# Side-chain swaps in a minibinder against a hemerythrin-like protein

The target was a hemerythrin-like metal-binding protein from Gallionellaceae.

Target sequence: MFDMAEIDRQHRELVNMLNRLNDAVKNYESRNDIYRLIDEVISYTRLHFATEELLMVQSGFPEIESHKRMHAELIKDTLHLKDKLDYVGEDMFSDWFNHWPFGRVLAHIQYGDKQIGDHIYQYDSGLPRRIVPDQFKHA

Starting minibinder sequence: SHEDAVQALVDASVRFLKGEFPGVSEADIRRKVERYAEVVREHPEVLPVTGRALFGIITLLVAAEIRRDQQ

Co-folded model of the target and the binder:
């Protein structure tokens, strides 16, 4: 049975990508580089949500449709906020980034992953706990 | 097109898994892969950047199901 190891790896990589983005903003990297990093985070979040849904299909997760709707709403919200970034001056990037809804995305990943992990644990006879993201702890 | 990319992913996954499990019918393998392909259809912007990762994940999931069926 494919277990939570892939989910945990993706979670850690997403946290790493968010840390790289935060560093880029704080280190005054170019607007083009910051947009590229934002696009990478969004693309990886899409992969992560797709991976969760694949595991929900495999394990017969009972509330898969509710999770799919939540995933779509989070993506929509993130794209909407990215579109607003076009109107943010470079002197306001740090403040804007601190209000970006990545906390909501990370909270969903943490609690959604726990729900899926608990279900798979019972299905597969029990294995690892979800990792709390370092970025979520410090945001 | 997105559907062409999904079909390519399905065909590549089936081909790989048939090589790993030559005693399992291609029809059974395809049926299992198609369950997961429906998720990918619902994520229209995921394949261009992440197709190799999805291939790895789907083939691992289906291989686990095949091994469980063989027990």
């Amino acid at each position: 049975m494919f277990d939570m190891a892939e989910i945990d790896r993706q979670h850690r990589e997403l946290v790493n990508m968010l840390n790289r983005l935060n560093d880029a903003v704080k280190n005054y990297e170019s607007r083009n580089d910051i947009y590229r990093l934002i696009d990478e985070v969004i693309s990886y979040t899409r992969l992560h949500f797709a991976t969760e849904e694949l595991l929900m299909v495999q394990s017969g997760f009972p509330e898969i449709e509710s999770h799919k709707r939540m995933h779509a709403e989070l993506i929509k919200d993130t794209l909407h906020l990215k579109d607003k970034l076009d109107y943010v001056g470079e002197d306001m990037f740090s403040d804007w980034f601190n209000h970006w809804p990545f906390g909501r995305v990370l909270a969903h990943i943490q609690y959604g992953d726990k729900q899926i992990g608990d279900h798979i644990y019972q299905y597969d006879s029990g294995l690892p706990r979800r990792i709390v993201p370092d970025q979520f702890k410090h945001a | 097109s997105h559907e062409d990319a999904v079909q390519a992913l399905v065909d590549a996954s089936v081909r790989f898994l048939k090589g790993e499990f030559p005693g399992v019918s291609e029809a059974d393998i395809r049926r299992k892969v198609e369950r997961y392909a429906e998720v990918v259809r619902e994520h229209p912007e995921v394949l261009p950047v992440t197709g190799r990762a999805l291939f790895g994940i789907i083939t691992l999931l289906v291989a686990a199901e095949i091994r469980r069926d063989q027990q």

All structures and binding outcomes were computational predictions, and none was measured.

## 1. E42L

The first swap replaced a glutamate in binder helix 2 with leucine. The starting design could not be placed reliably on the target, so its contacts were unknown. Predicted binding deteriorated. The placement stayed uncertain and offered no explanation.

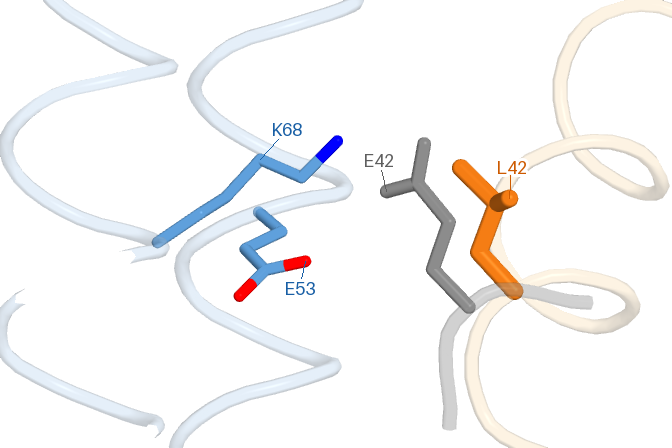
E42L with target E53 and K68, showing the old side chain in gray, the new one in orange and target residues in blue. The close-ups each come from a single predicted structure, whose polar contacts are dashed; the discussion ignores those that don't recur across predictions.

## 2. Y36W

Also in helix 2, a tyrosine with no established partners became the larger tryptophan. Introduced into the binder, Y36W compromised the computed affinity. No dependable contacts emerged to show why.

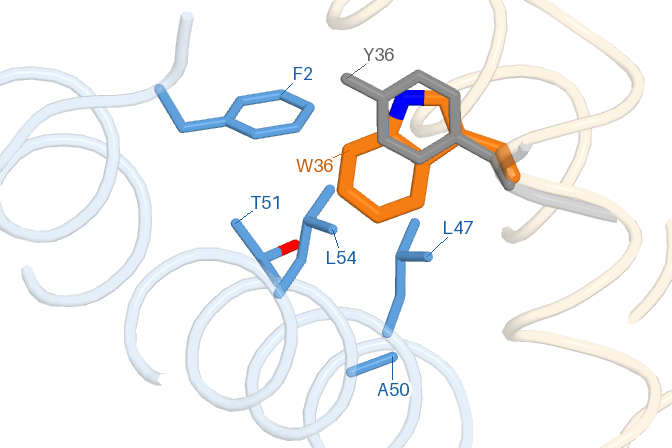
Y36W with target F2, L47, A50, T51 and L54, the old binder laid onto the new pose.

## 3. R35T

This step exchanged the neighbouring arginine for a short, neutral threonine. Following R35T, the binder was predicted to bind about as strongly as before. Its position remained unresolved, and the parent was kept.

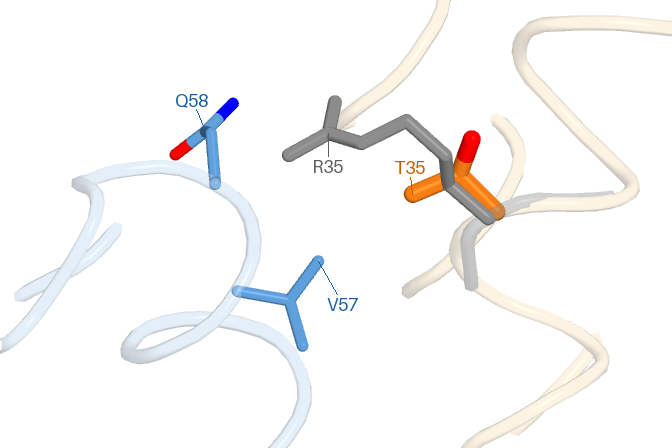
R35T with target V57 and Q58.

## 4. L61N

In binder helix 3, a leucine of unknown contacts became asparagine, similar in size but polar. The modelled result was poorer binding. Losing hydrophobic surface may have mattered, although no reliable structure supported this.

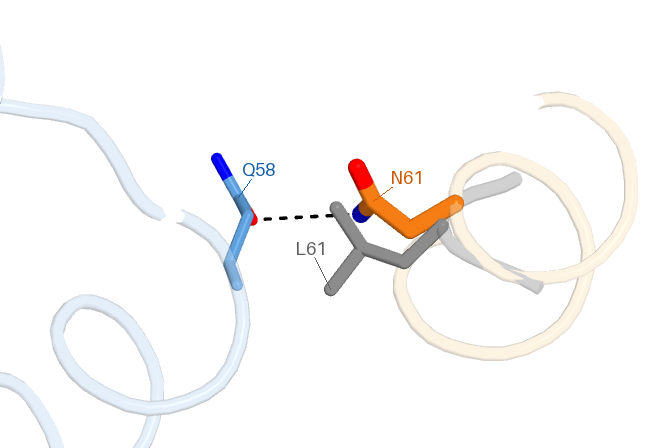
L61N with target Q58, the old binder laid onto the new pose.

## 5. L61Y

The same leucine was next replaced by an aromatic tyrosine. This swap lowered the expected affinity. The complex was still ill defined, leaving the cause open.

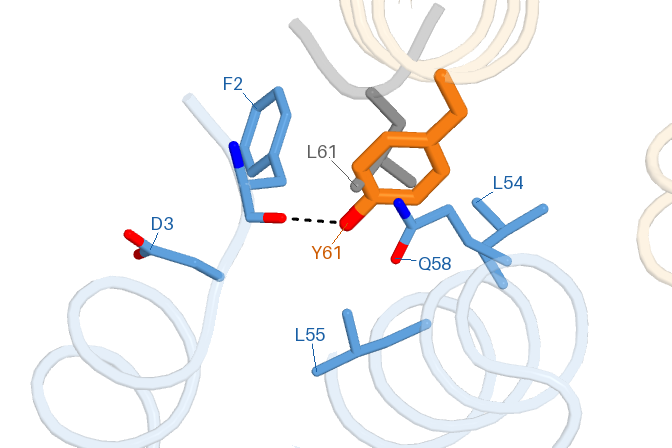
L61Y with target F2, D3, L54, L55 and Q58.

## 6. E65I

One turn further along helix 3, a glutamate gave way to hydrophobic isoleucine. With E65I, the binder was predicted to hold the target more weakly. Neither residue had contacts firm enough to interpret.

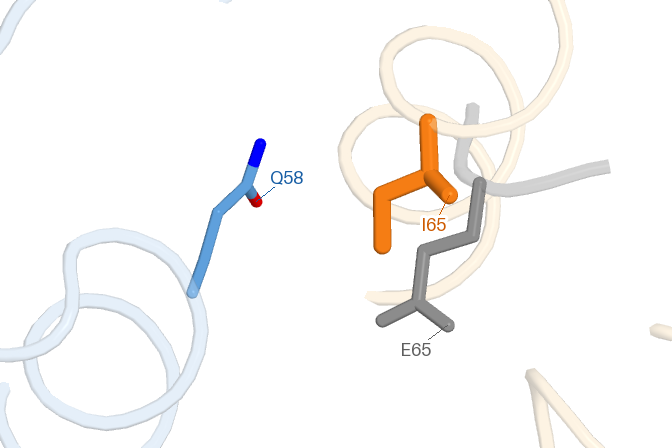
E65I with target Q58.

## 7. T50V

Early in helix 3, a threonine became valine, trading a hydroxyl for a methyl group. Computed binding held steady. The binder still lacked a settled position, and the swap was not retained.

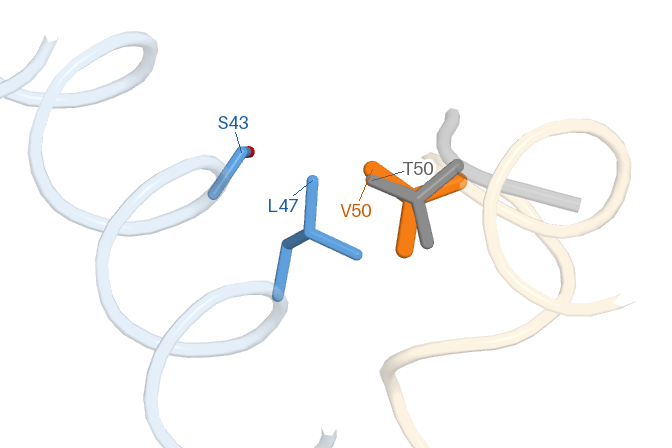
T50V with target S43 and L47.

## 8. E42W

This step returned to binder E42, substituting a bulky tryptophan. The predicted affinity was roughly conserved, and the parent stood. Since leucine had also removed the charge, charge loss alone seemed unlikely to explain step 1.

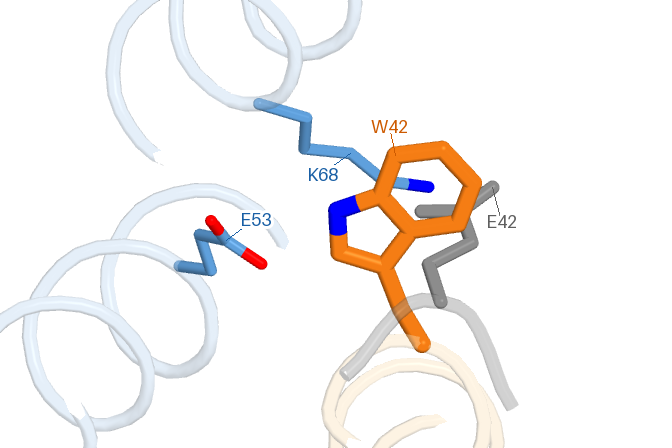
E42W with target E53 and K68.

## 9. R68K

Near the end of helix 3, an arginine became lysine, preserving the positive charge. Afterwards, the binder was expected to bind much as before. No contacts could be assigned with confidence, and the swap was set aside.

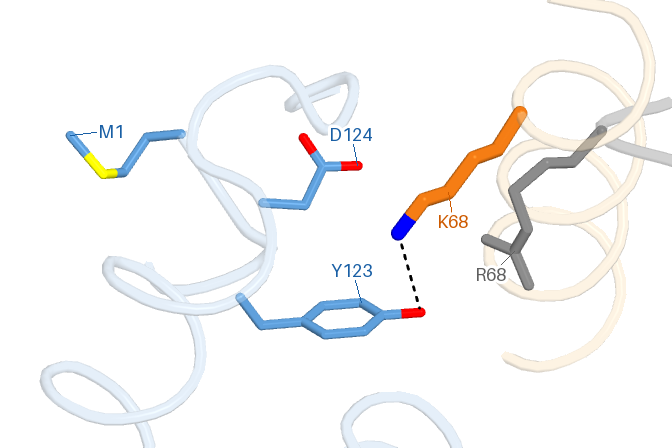
R68K with target M1, Y123 and D124.

## 10. V39N

In helix 2, a valine with undetermined partners was replaced by polar asparagine. Modelled binding declined. The uncertain geometry gave no reason, and the starting design remained the parent.

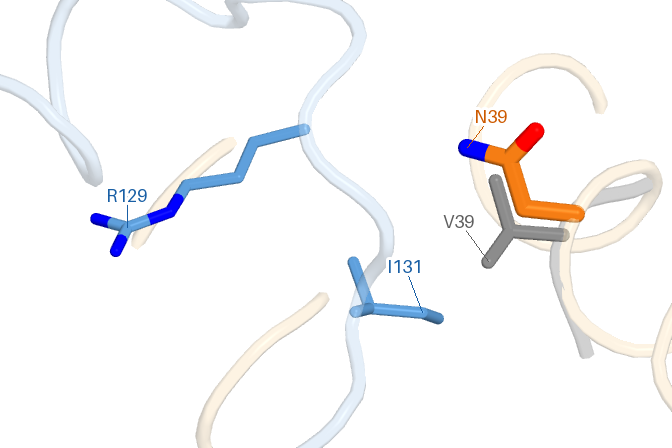
V39N with target R129 and I131, the old binder laid onto the new pose.

## 11. L60R

A helix 3 leucine, likewise without known contacts, became a long, positively charged arginine. L60R gave a greatly improved predicted affinity. The binder now adopted a well-defined position, in which its R60 formed a salt bridge with target E6. An acidic patch plausibly suited arginine better than leucine and helped to orient the helix. This variant became the parent.

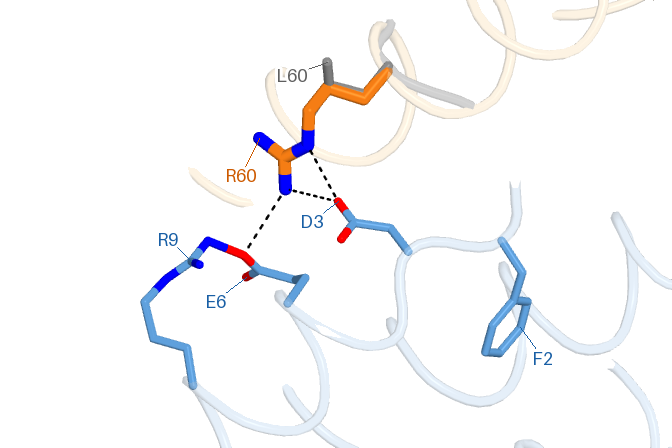
L60R with target F2, D3, E6 and R9.

## 12. L54Y

Binder L54, in helix 3, rested against target L47 and was changed to tyrosine. Following the swap, the binder was predicted to bind far more weakly. It could no longer be placed reliably, perhaps because the larger, hydroxyl-bearing ring did not fit where the two leucines had met. The parent kept its leucine.

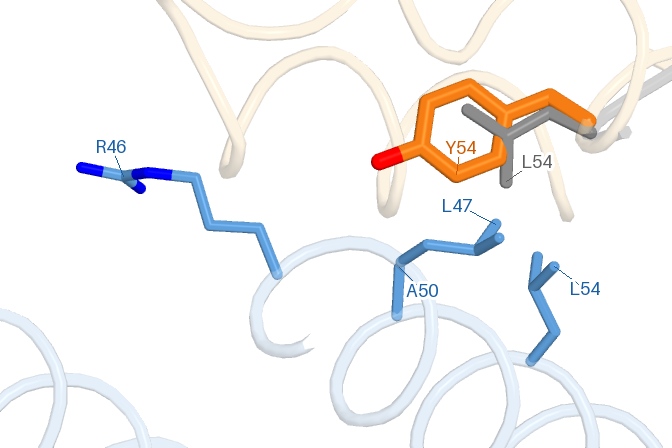
Binder L54Y with target R46, L47, A50 and L54.

## 13. E65D

Binder E65, in helix 3, only grazed target Q58. It was shortened by one methylene to aspartate. The outcome was better computed binding. D65 formed a hydrogen bond with target Q58, although the salt bridge from binder R60 to target E6 disappeared from this model. The shorter side chain probably held its carboxylate better placed for the glutamine amide, a bond that isoleucine in step 6 could not have offered. E65D was carried forward with L60R.

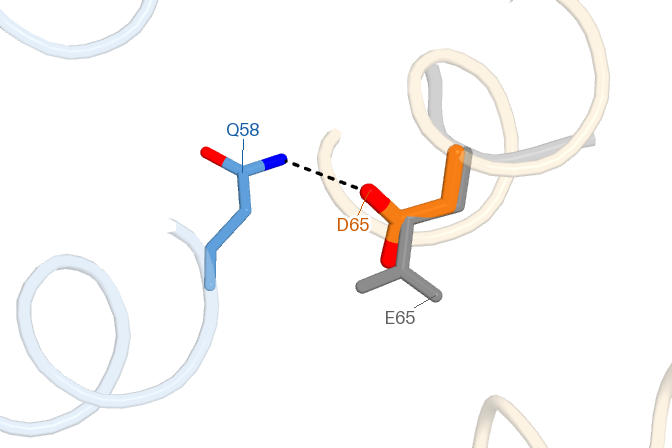
E65D with target Q58.

## 14. T50H

Binder T50, which lay against target L47, became histidine. Introduced into the parent, T50H improved the predicted affinity. H50 kept that contact and hydrogen-bonded to both the backbone and side chain of target S43. Elsewhere, binder V46 came to rest on target L47, while binder H43 lost contact with target F49. The imidazole ring apparently combined packing with a polar reach that threonine and valine lacked. This variant became the parent.

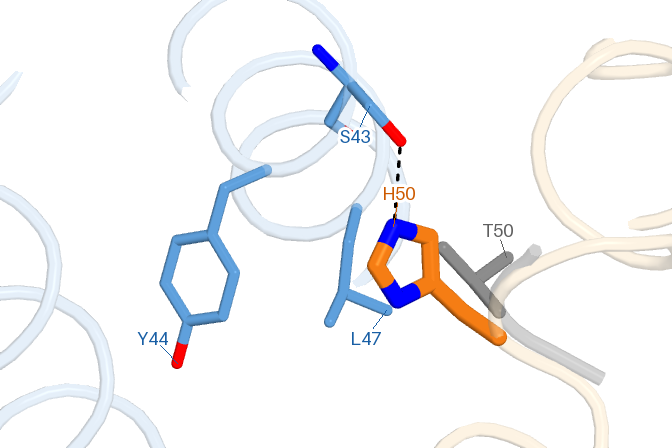
T50H with target S43, Y44 and L47.

## 15. V39N

In this parent, binder V39 sat against target E53 and L54, and asparagine was tried there again. With V39N, the binder was modelled to bind about as strongly as before. N39 hydrogen-bonded to target E53 and K68, but packing was lost between binder H43 and target E53, and between binder I58 and target L54. Gains and losses may have cancelled, and the contrast with step 10 suggested that the effect depended on the parent. Valine was kept.

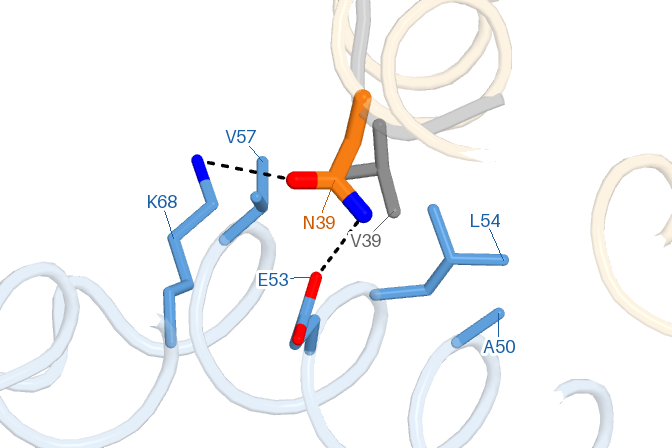
V39N with target A50, E53, L54, V57 and K68.

## 16. V49S

Binder V49, in helix 3, made glancing contact with target S43 and was replaced by serine. Predicted binding was essentially unchanged. S49 also merely brushed that residue, suggesting a peripheral position where neither side chain contributed much. The swap was not adopted.

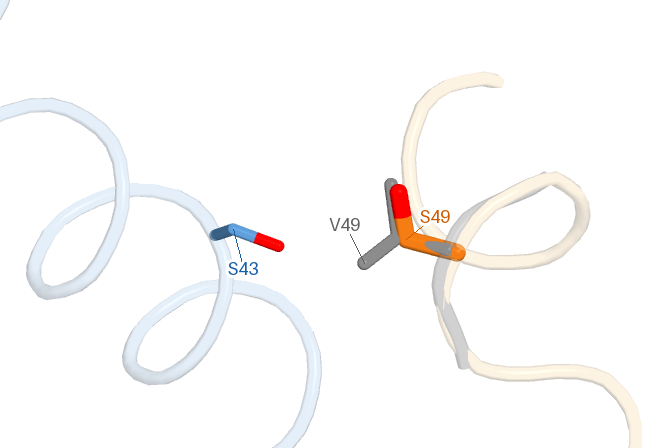
V49S with target S43.

## 17. L61H

Binder L61 nestled against target D3, L54 and Q58, and its backbone hydrogen-bonded to Q58. Replacing it with histidine left the computed affinity about the same. H61 kept the backbone bond and the packing with target L54 and Q58, but not D3. Meanwhile, binder R60 gained a salt bridge with target D3 and lost its packing against target F2. These changes may have offset one another, and the parent was retained.

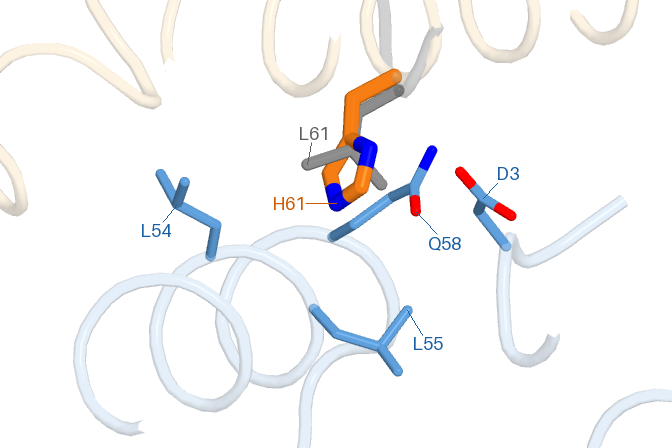
L61H with target D3, L54, L55 and Q58.

## The resulting design and the target's preferences

The best design combined L60R, E65D and T50H. It was predicted to bind far better than the start, through a confidently modelled interface.

Final sequence: SHEDAVQALVDASVRFLKGEFPGVSEADIRRKVERYAEVVREHPEVLPVHGRALFGIITRLVAADIRRDQQ

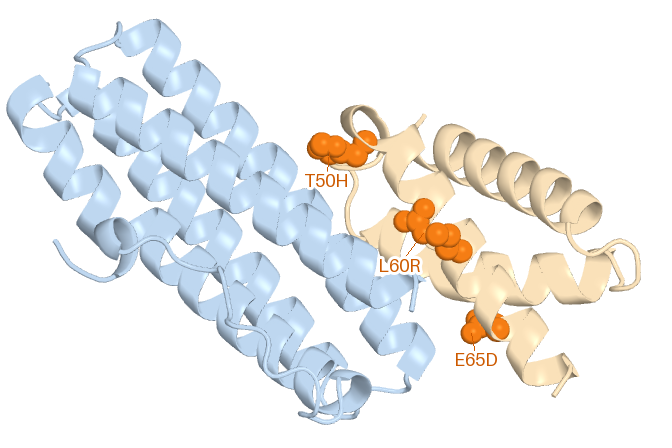
The whole final complex, with the target in pale blue, the binder in pale orange and side chains that differ from the start as orange spheres.

The predictions favored a hydrophobic centre flanked by polar contacts. At the centre, binder A53 met target L47, binder I57 met target E6 and T51, and binder Y36, V39, I58 and L61 gathered around target L54. Along helix 2 and the following loop, binder R35 hydrogen-bonded to the backbone of target V57, and binder H43 to the side chain of target E53. Binder E45 formed a salt bridge with target R46, and binder E42 with target K68, despite lying near the like-charged target E53.

All three gains came from helix 3. The models favored arginine at binder position 60, whose salt bridge with target E6 was present again in the final complex. They also favored a short acid at 65, facing target Q58, and a hydrogen-bonding ring at 50, spanning target S43 and L47. Binder position 49 tolerated serine, 39 asparagine and 61 histidine, all without predicted benefit.

The clearest swap to avoid was tyrosine at binder position 54. Y36W, V39N, E42L, L61N, L61Y and E65I were also disfavored, but on a parent of uncertain placement, so those warnings may not transfer. Overall, the predictions favored keeping the central packing intact and matching the side chains around it to the target's charges and hydrogen-bonding groups.